The target is a Rhizobium/Agrobacterium response regulator with a CheY-like receiver domain and an HTH DNA-binding domain, possibly represented here by just one domain.

Target sequence: MVNILIVEDQWLLSSAVEEAVLSLGHEAIGTATTAKEAYELADKAQVAFVDVNLIDGATGPEIGRRLAADGVTVVFMTGNPEQLGSGVDGALGVISKPVMDLELVETIQFATDHHAGRDCIAPKRFIAFH

Starting antibody Fv, with heavy (H:) and light (L:) chains each numbered sequentially and target residues left unprefixed: VH: EVQLVQSGAEVKKPGESLKISCKGSGYISKYDLIGWVRQMPGKGLEWMGIISFHNLFTRYSPSFQGQVTISADKSISTAYLQWSSLKASDTAMYYCARFSITEIDSIFWGQGTLVTVSS VL: DIVMTQSPDSLAVSLGERATINCKSSQSLRSDQYNINALAWYQQKPGQPPKLLIYWADKRQSGVPDRFSGSGSGTDFTLTISSLQAEDVAVYYCQQPYGSSMTFGQGTKVEIK

Predicted structure:
Amino acid sequence: MVNILIVEDQWLLSSAVEEAVLSLGHEAIGTATTAKEAYELADKAQVAFVDVNLIDGATGPEIGRRLAADGVTVVFMTGNPEQLGSGVDGALGVISKPVMDLELVETIQFATDHHAGRDCIAPKRFIAFH
Amino acid sequence: EVQLVQSGAEVKKPGESLKISCKGSGYISKYDLIGWVRQMPGKGLEWMGIISFHNLFTRYSPSFQGQVTISADKSISTAYLQWSSLKASDTAMYYCARFSITEIDSIFWGQGTLVTVSS
Amino acid sequence: DIVMTQSPDSLAVSLGERATINCKSSQSLRSDQYNINALAWYQQKPGQPPKLLIYWADKRQSGVPDRFSGSGSGTDFTLTISSLQAEDVAVYYCQQPYGSSMTFGQGTKVEIK
């Protein structure tokens, strides 16, 4: 069981991610729609799924960087992967929206397995950072 | 087809408690969200909050956080809106609406519950 | 919360003429996940619940007359009634049903001139 933070401002998508997290036997510790909300939950998070554009602007890259600096396994899920440039220090990488139901499950399994130090297979569309 | 049936009109005095209901007829999915909307007399529509039937997660509008309680009983497909102590300013029409993450083009409204609070 | 601002607050239009209502959101309502713009338009007559007219910014709900159409994307949206009828006198609301909250515009009252 892994504690997962969802950083996403679109309620329909964040609810779908939360459901997938719970169905895989993990805990969704909360959904954050702003940097402030994300940092309030950060000390409980082991894995985070982070969008680039949130209700408080394009704050996702900095959120991901700070979470990763604190040891959180970070995967970006965004419609704007180009805004991540060459990557975010400490984050695993990015998968671009739309993320279909099966691919969402694969992404959660990949991130949680990676966090646990287990052998893992990235989803086909996942783009690793260096 | 989903229909939302709300409880009947209420006439209350300030300080009384109240719990109104919104029951889904037909199939209600674990992916369904029920939202509550207030409309004060002669005013516009104000979102109050939502609840997921699956995990009972709630999110409130800032204006209504701490003012009302949203809850649900998923075994009977029913969402609730509750006040511990009514005020005259709570006089309004209250609607529930259903949103689904699996049928994302579907939005259904209840018929409304009129709440009148007067001394 | 996402702020929804409608213009105008009220609109007087002659029968058979075009009515245009604008809605602006404080942030983009574009969902790349679902390839839609998450904006709905409602009509409300006195004593009735809101009636859904348009979903996903430009999709007309079943049973809604062809004279109603929606357009726009991102932050700027428009409801158009191409030829106003007497039964179209109502208050119209835009709503985002999808973000971190489910906020409405303040409403636009449409009247016969």

All structures and binding effects below are computed rather than measured.

Trial 1. Introducing L:Q33N/L:Y34F into the binder lowers its predicted affinity for the target. In the starting CDR-L1, L:Q33 rests against L13 and P98 and hydrogen-bonds to the V99 backbone, while L:Y34 covers L12 and L13 on a target helix. The variant cannot be placed reliably, so its contacts are unknown, and neither edit can be singled out.

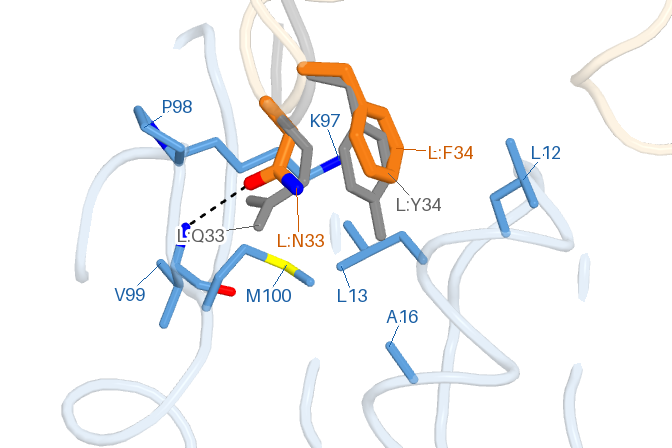
L:Q33N/L:Y34F near target L12, L13, P98 and V99, with old side chains gray, new ones orange and target residues blue. Here and below, any dashes link polar atoms that lie close in one sampled model; the text counts only contacts that most of the models share.

Trial 2. Once L:Y34F alone is in the sequence, affinity is expected to be lower. Phenylalanine retains the ring that lay against L12 and L13, yet the binding position is again uncertain. Removing the hydroxyl is enough to hurt, though the contacts do not say why.

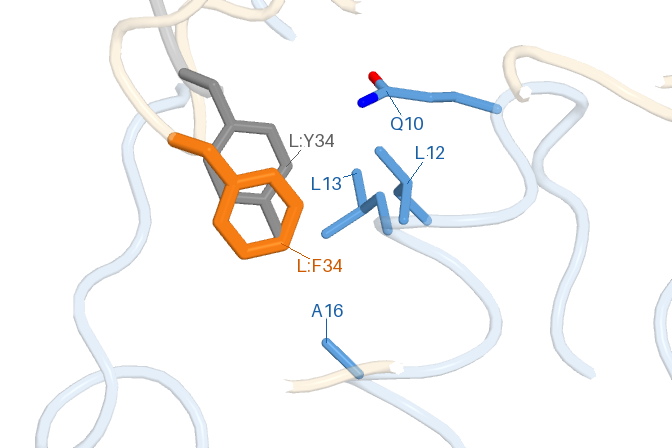
L:Y34F near target Q10, L12, L13 and A16.

Trial 3. H:H54F/L:S31Y is worth a look, because it impairs modelled binding. H:H54 in CDR-H2 hydrogen-bonds to E19, and L:S31 in CDR-L1 to Q10. No dependable pose emerges afterward. Phenylalanine cannot make the first bond, and tyrosine may be too bulky for the second, but either could be responsible.

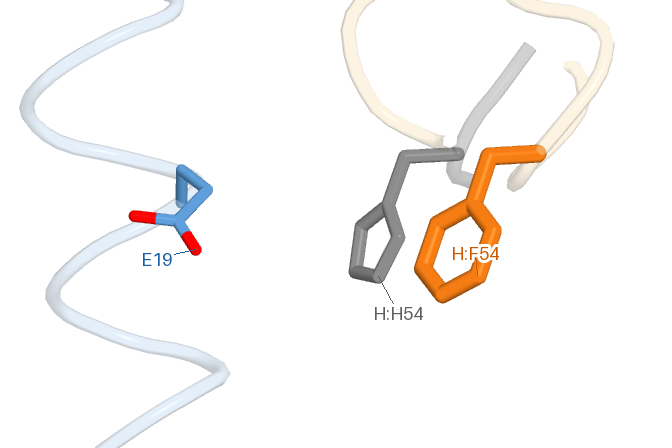
H:H54F beside target E19.

Trial 4. The predicted affinity conferred by H:Y31T roughly equals that of the running best. Threonine touches E19 from CDR-H1 just as tyrosine does, suggesting that the ring is dispensable. Elsewhere, H:H54 reaches L22 and L:S31 loses its bond to Q10. The starting design remains the running best.

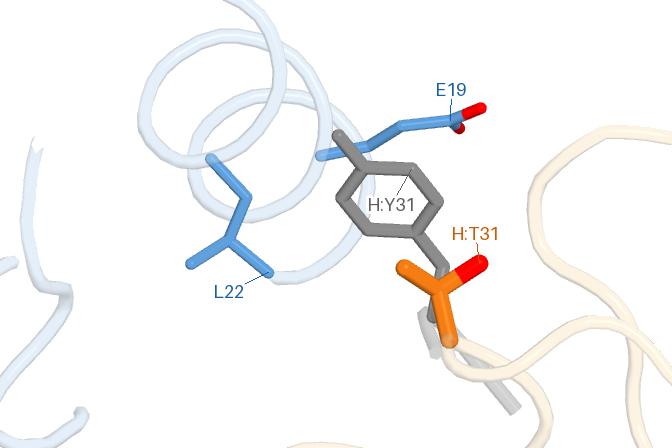
H:Y31T near target E19 and L22, with the old binder laid onto the new pose.

Trial 5. Once L:Q33N/L:G99T is made, the binder is predicted to grip the target far more tightly than the running best does. The shorter L:N33 preserves the contacts with L13, P98 and the V99 backbone, and adds K97. In CDR-L3, threonine settles against D9, which glycine only grazed. Meanwhile L:D32 gains hydrogen bonds to Q10 and the G79 backbone, plus a salt bridge to K97. A closer fit to these target loops plausibly explains the gain, though the credit belongs to the pair. Both edits are carried forward.

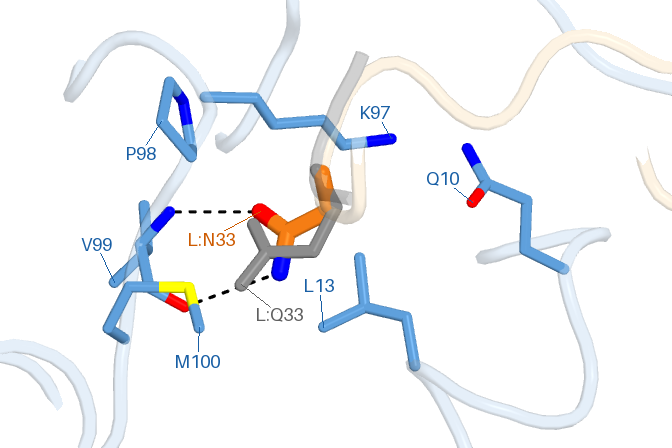
L:Q33N among target L13, K97, P98 and V99.

Trial 6. Introducing L:Y34F into this new running best lowers its predicted affinity. The ring holds on to L12 and L13 but loses M100. L:D32 also gives up its bonds to Q10 and G79 and its packing against K97, so the hydroxyl may help position the surrounding loop.

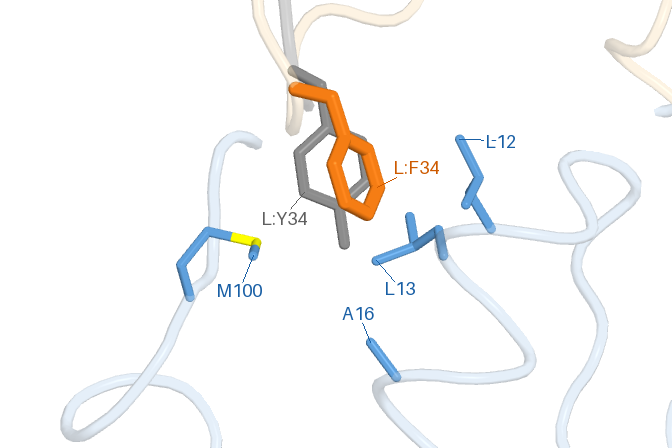
L:Y34F near target L12, L13 and M100.

Trial 7. Once H:R59N is in the sequence, affinity is expected to be much lower. The CDR-H2 arginine only brushes T31, and asparagine makes no lasting contact. So small a local change does not explain the drop. The same L:D32 contacts disappear as in trial 6, hinting at a shift in how the whole binder sits.

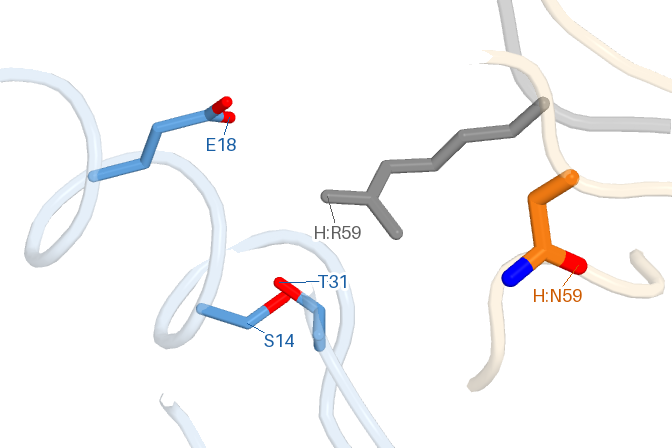
H:R59N near target S14, E18 and T31.

Trial 8. H:L33D is worth a look, because it improves modelled binding. Leucine in CDR-H1 simply leans on W11, whereas aspartate both touches it and forms a hydrogen bond. Tryptophan is largely hydrophobic, but its ring NH is a donor, which probably explains why a carboxylate suits this spot. H:F57 also gains contact with I29 and G30, while the L:P97 backbone loses a bond to W11. The edit joins the running best.

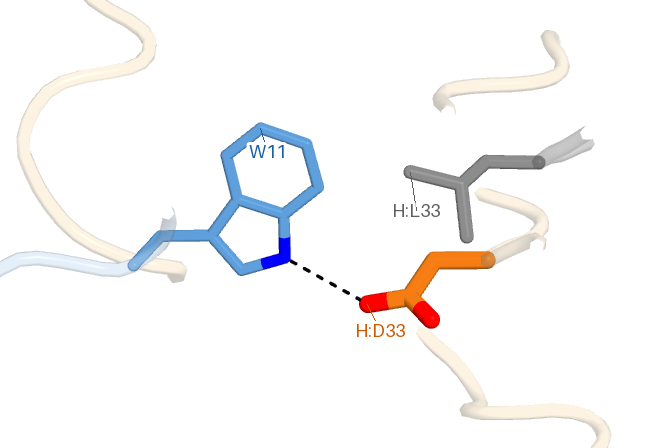
H:L33D beside target W11.

Trial 9. The predicted affinity conferred by L:Y34F/L:P97L trails that of the running best. Phenylalanine keeps L12, L13 and M100 this time, and CDR-L3 position 97 hardly meets W11 with either side chain. The losses lie elsewhere: H:F57 leaves I29, and L:D32 loses its Q10 bond and K97 packing. The leucine's own effect cannot be separated out.

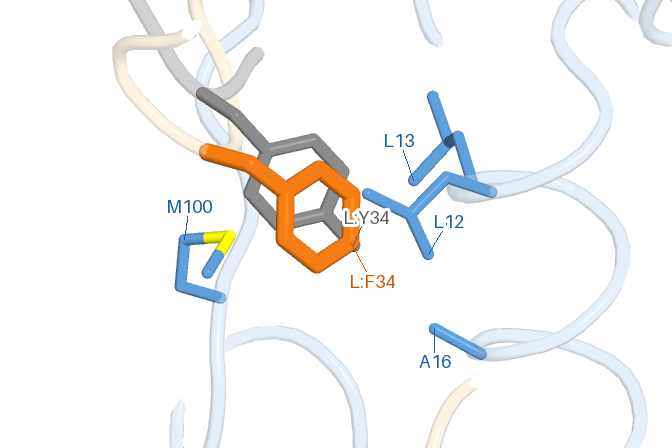
L:Y34F near target L12, L13, A16 and M100.

Trial 10. Once L:Y34F is made by itself, the binder is predicted to hold the target more loosely than the running best does. The ring trades M100 for A16, H:N55 switches from E18 to the A28 backbone, and H:I101 leaves W11. L:D32 again loses its bond to Q10, a recurrence consistent with tyrosine supporting the loop around it.

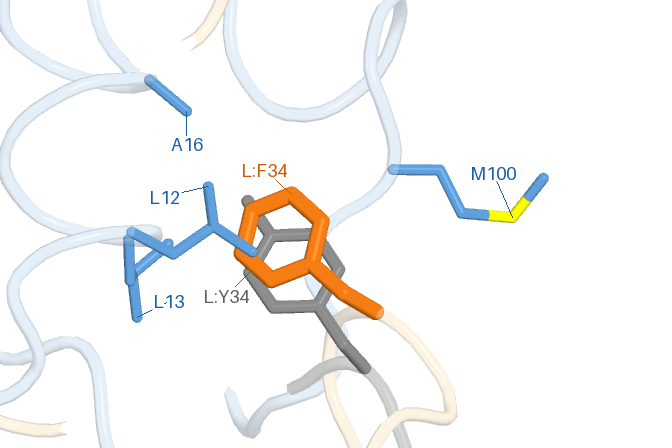
L:Y34F alongside target L12, L13, A16 and M100.

Trial 11. Introducing H:F57E/L:Y98E into the binder sharply lowers its predicted affinity. H:F57 in CDR-H2 lies over I29 and G30, while L:Y98 in CDR-L3 rests on Q10 and shares a backbone hydrogen bond with W11. The variant has no trustworthy pose. Two rings give way to negative charges near an already acidic surface, so lost packing and repulsion are both plausible causes.

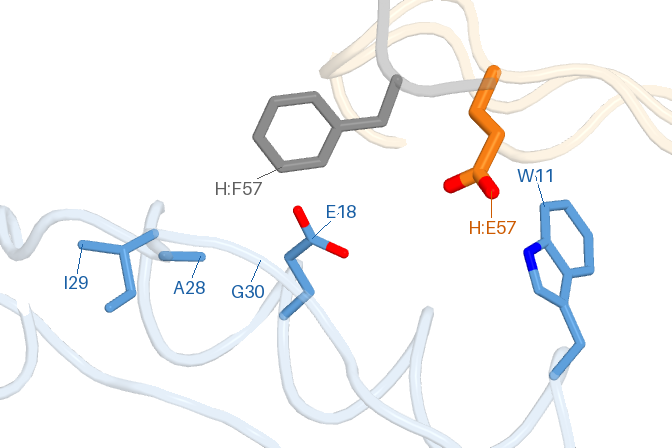
H:F57E near target E18, I29 and G30.

Trial 12. Once L:Y34F/L:I36V is in the sequence, affinity is expected to be much lower. Position 34 loses M100, L:D32 loses its Q10 bond and K97 packing, and H:F57 leaves I29. Neither residue at CDR-L1 position 36 touches the target consistently. Since the drop exceeds that for L:Y34F alone, the isoleucine may support the loop indirectly.

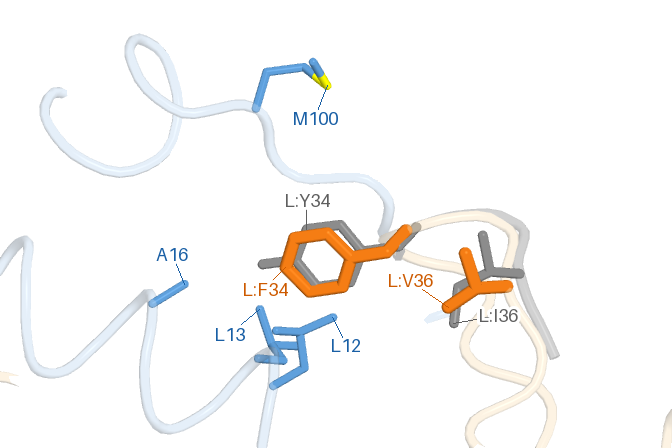
L:Y34F/L:I36V near target L12, L13 and M100.

Trial 13. H:S100K/L:M102A is worth a look, because it improves modelled binding. In CDR-H3, serine skims W11, whereas lysine just reaches E19. In CDR-L3, alanine gives up most of methionine's contact with W11. Around them, H:I50 gains W11, H:T102 gains L12, and H:N55 switches from E18 to the A28 backbone, while contacts with I29 and S15 are lost. Extra room around W11 or a positive charge near E19 might help, but neither is tested alone. Both edits are carried forward.

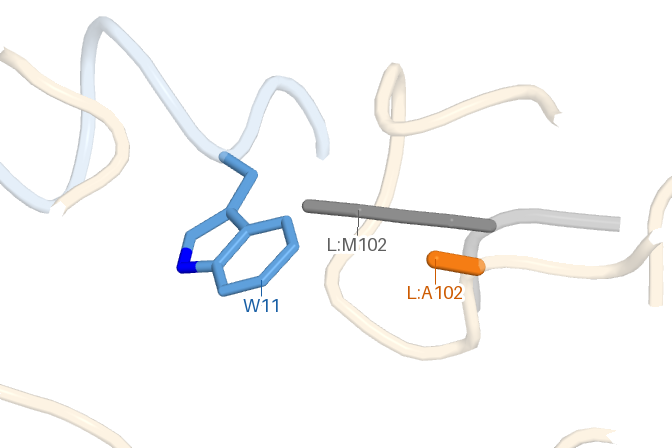
L:M102A beside target W11.

Trial 14. The predicted affinity conferred by H:N55Y/L:Y34E falls far below that of the running best. In CDR-H2, tyrosine replaces the A28 backbone bond with packing against E18, L22 and A28. Glutamate at L:34 lets go of L12, L13 and M100, and neighbouring L:N33 loses K97 and its V99 bond. A charge facing that hydrophobic patch is a likely problem, although H:N55Y may contribute.

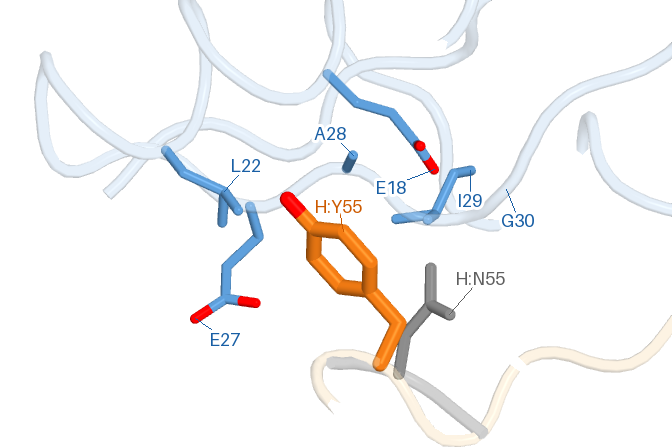
H:N55Y near target E18, L22 and A28.

Trial 15. Once H:I101F/L:Y98L is made, the binder is predicted to grip more loosely than the running best does. Both positions keep their partners: W11 and L12 for H:101 in CDR-H3, and Q10 and the W11 backbone for L:98. However, H:T102 leaves L12 and S15, and L:S31 loses its Q10 bond. H:D33 also comes close to E18, and L:D32 to E8. The reshaped side chains may nudge the binder into these repulsive pairings.

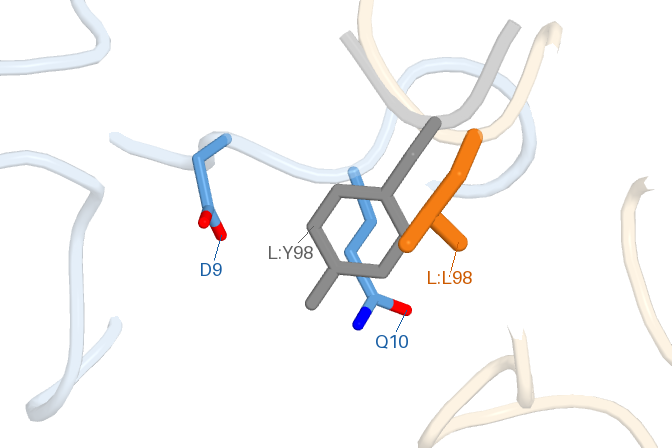
L:Y98L beside target D9 and Q10.

Trial 16. Introducing H:R59M/H:I101V into the binder leaves its predicted affinity about the same. By now H:R59 bonds to the T31 backbone and forms a salt bridge with E37, and methionine forfeits both. Valine still meets W11 and L12, and H:W47 gains contact with W11. The salt bridge therefore seems dispensable here, unless the other changes compensate. The running best stays as it is.

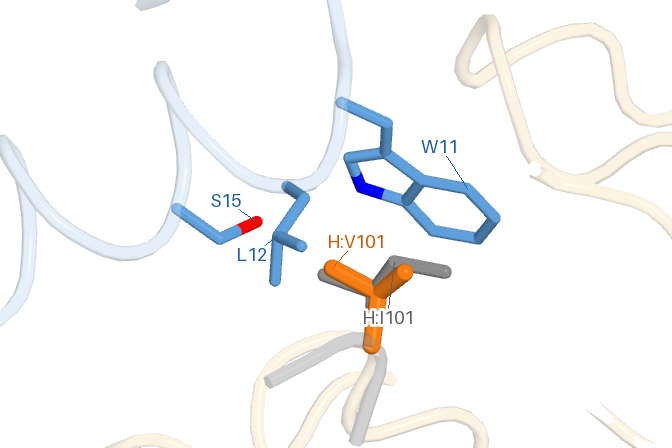
H:I101V near target W11, L12 and S15.

The overall best is the design from trial 13, carrying H:L33D/H:S100K/L:Q33N/L:G99T/L:M102A. It is predicted to bind far better than the start, with a confidently modelled interface.

Final sequence: VH: EVQLVQSGAEVKKPGESLKISCKGSGYISKYDDIGWVRQMPGKGLEWMGIISFHNLFTRYSPSFQGQVTISADKSISTAYLQWSSLKASDTAMYYCARFKITEIDSIFWGQGTLVTVSS VL: DIVMTQSPDSLAVSLGERATINCKSSQSLRSDNYNINALAWYQQKPGQPPKLLIYWADKRQSGVPDRFSGSGSGTDFTLTISSLQAEDVAVYYCQQPYTSSATFGQGTKVEIK

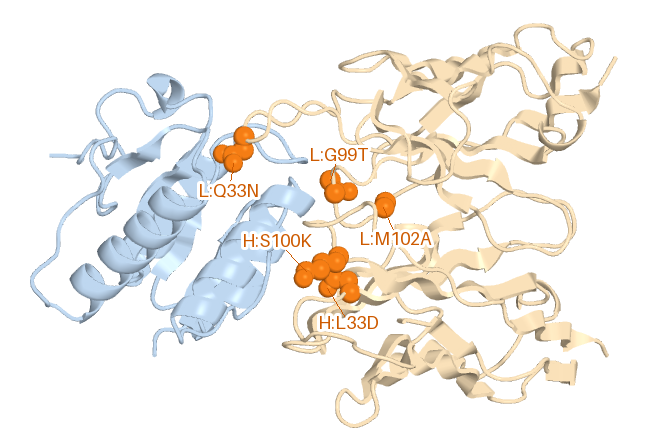
The whole final complex, with the target pale blue, the binder pale orange and side chains that differ from the start as orange spheres.

The predictions favor a binder built around the target helix that carries W11, L12 and L13. W11 wants hydrophobic neighbours, such as H:I50, H:F99 and H:I101, together with a hydrogen-bond acceptor at H:33, where aspartate outperforms leucine. L12, L13 and M100 want tyrosine at L:34, since every variant replacing it fares worse. Farther along the helix, H:T102 bonds to E19, and H:31 accepts either tyrosine or threonine.

At the target loops, the predictions favor compact polar side chains: L:S31 and L:D32 for Q10, L:D32 also for K97, L:N33 for the V99 backbone, and H:N55 for the A28 backbone. L:N33 with L:T99, and H:K100 with L:A102, are supported only as pairs. The rings of H:F57 and L:Y98 supply further packing and are best retained.

The predictions argue against glutamate in place of the contacting aromatics and against bulky rings in place of smaller interface residues, though that evidence comes from paired edits. They also disfavor asparagine at H:59, even though methionine is tolerated there alongside H:V101. Finally, any edit should preserve the L:D32 bond to Q10, whose loss repeatedly accompanies weaker predicted binding.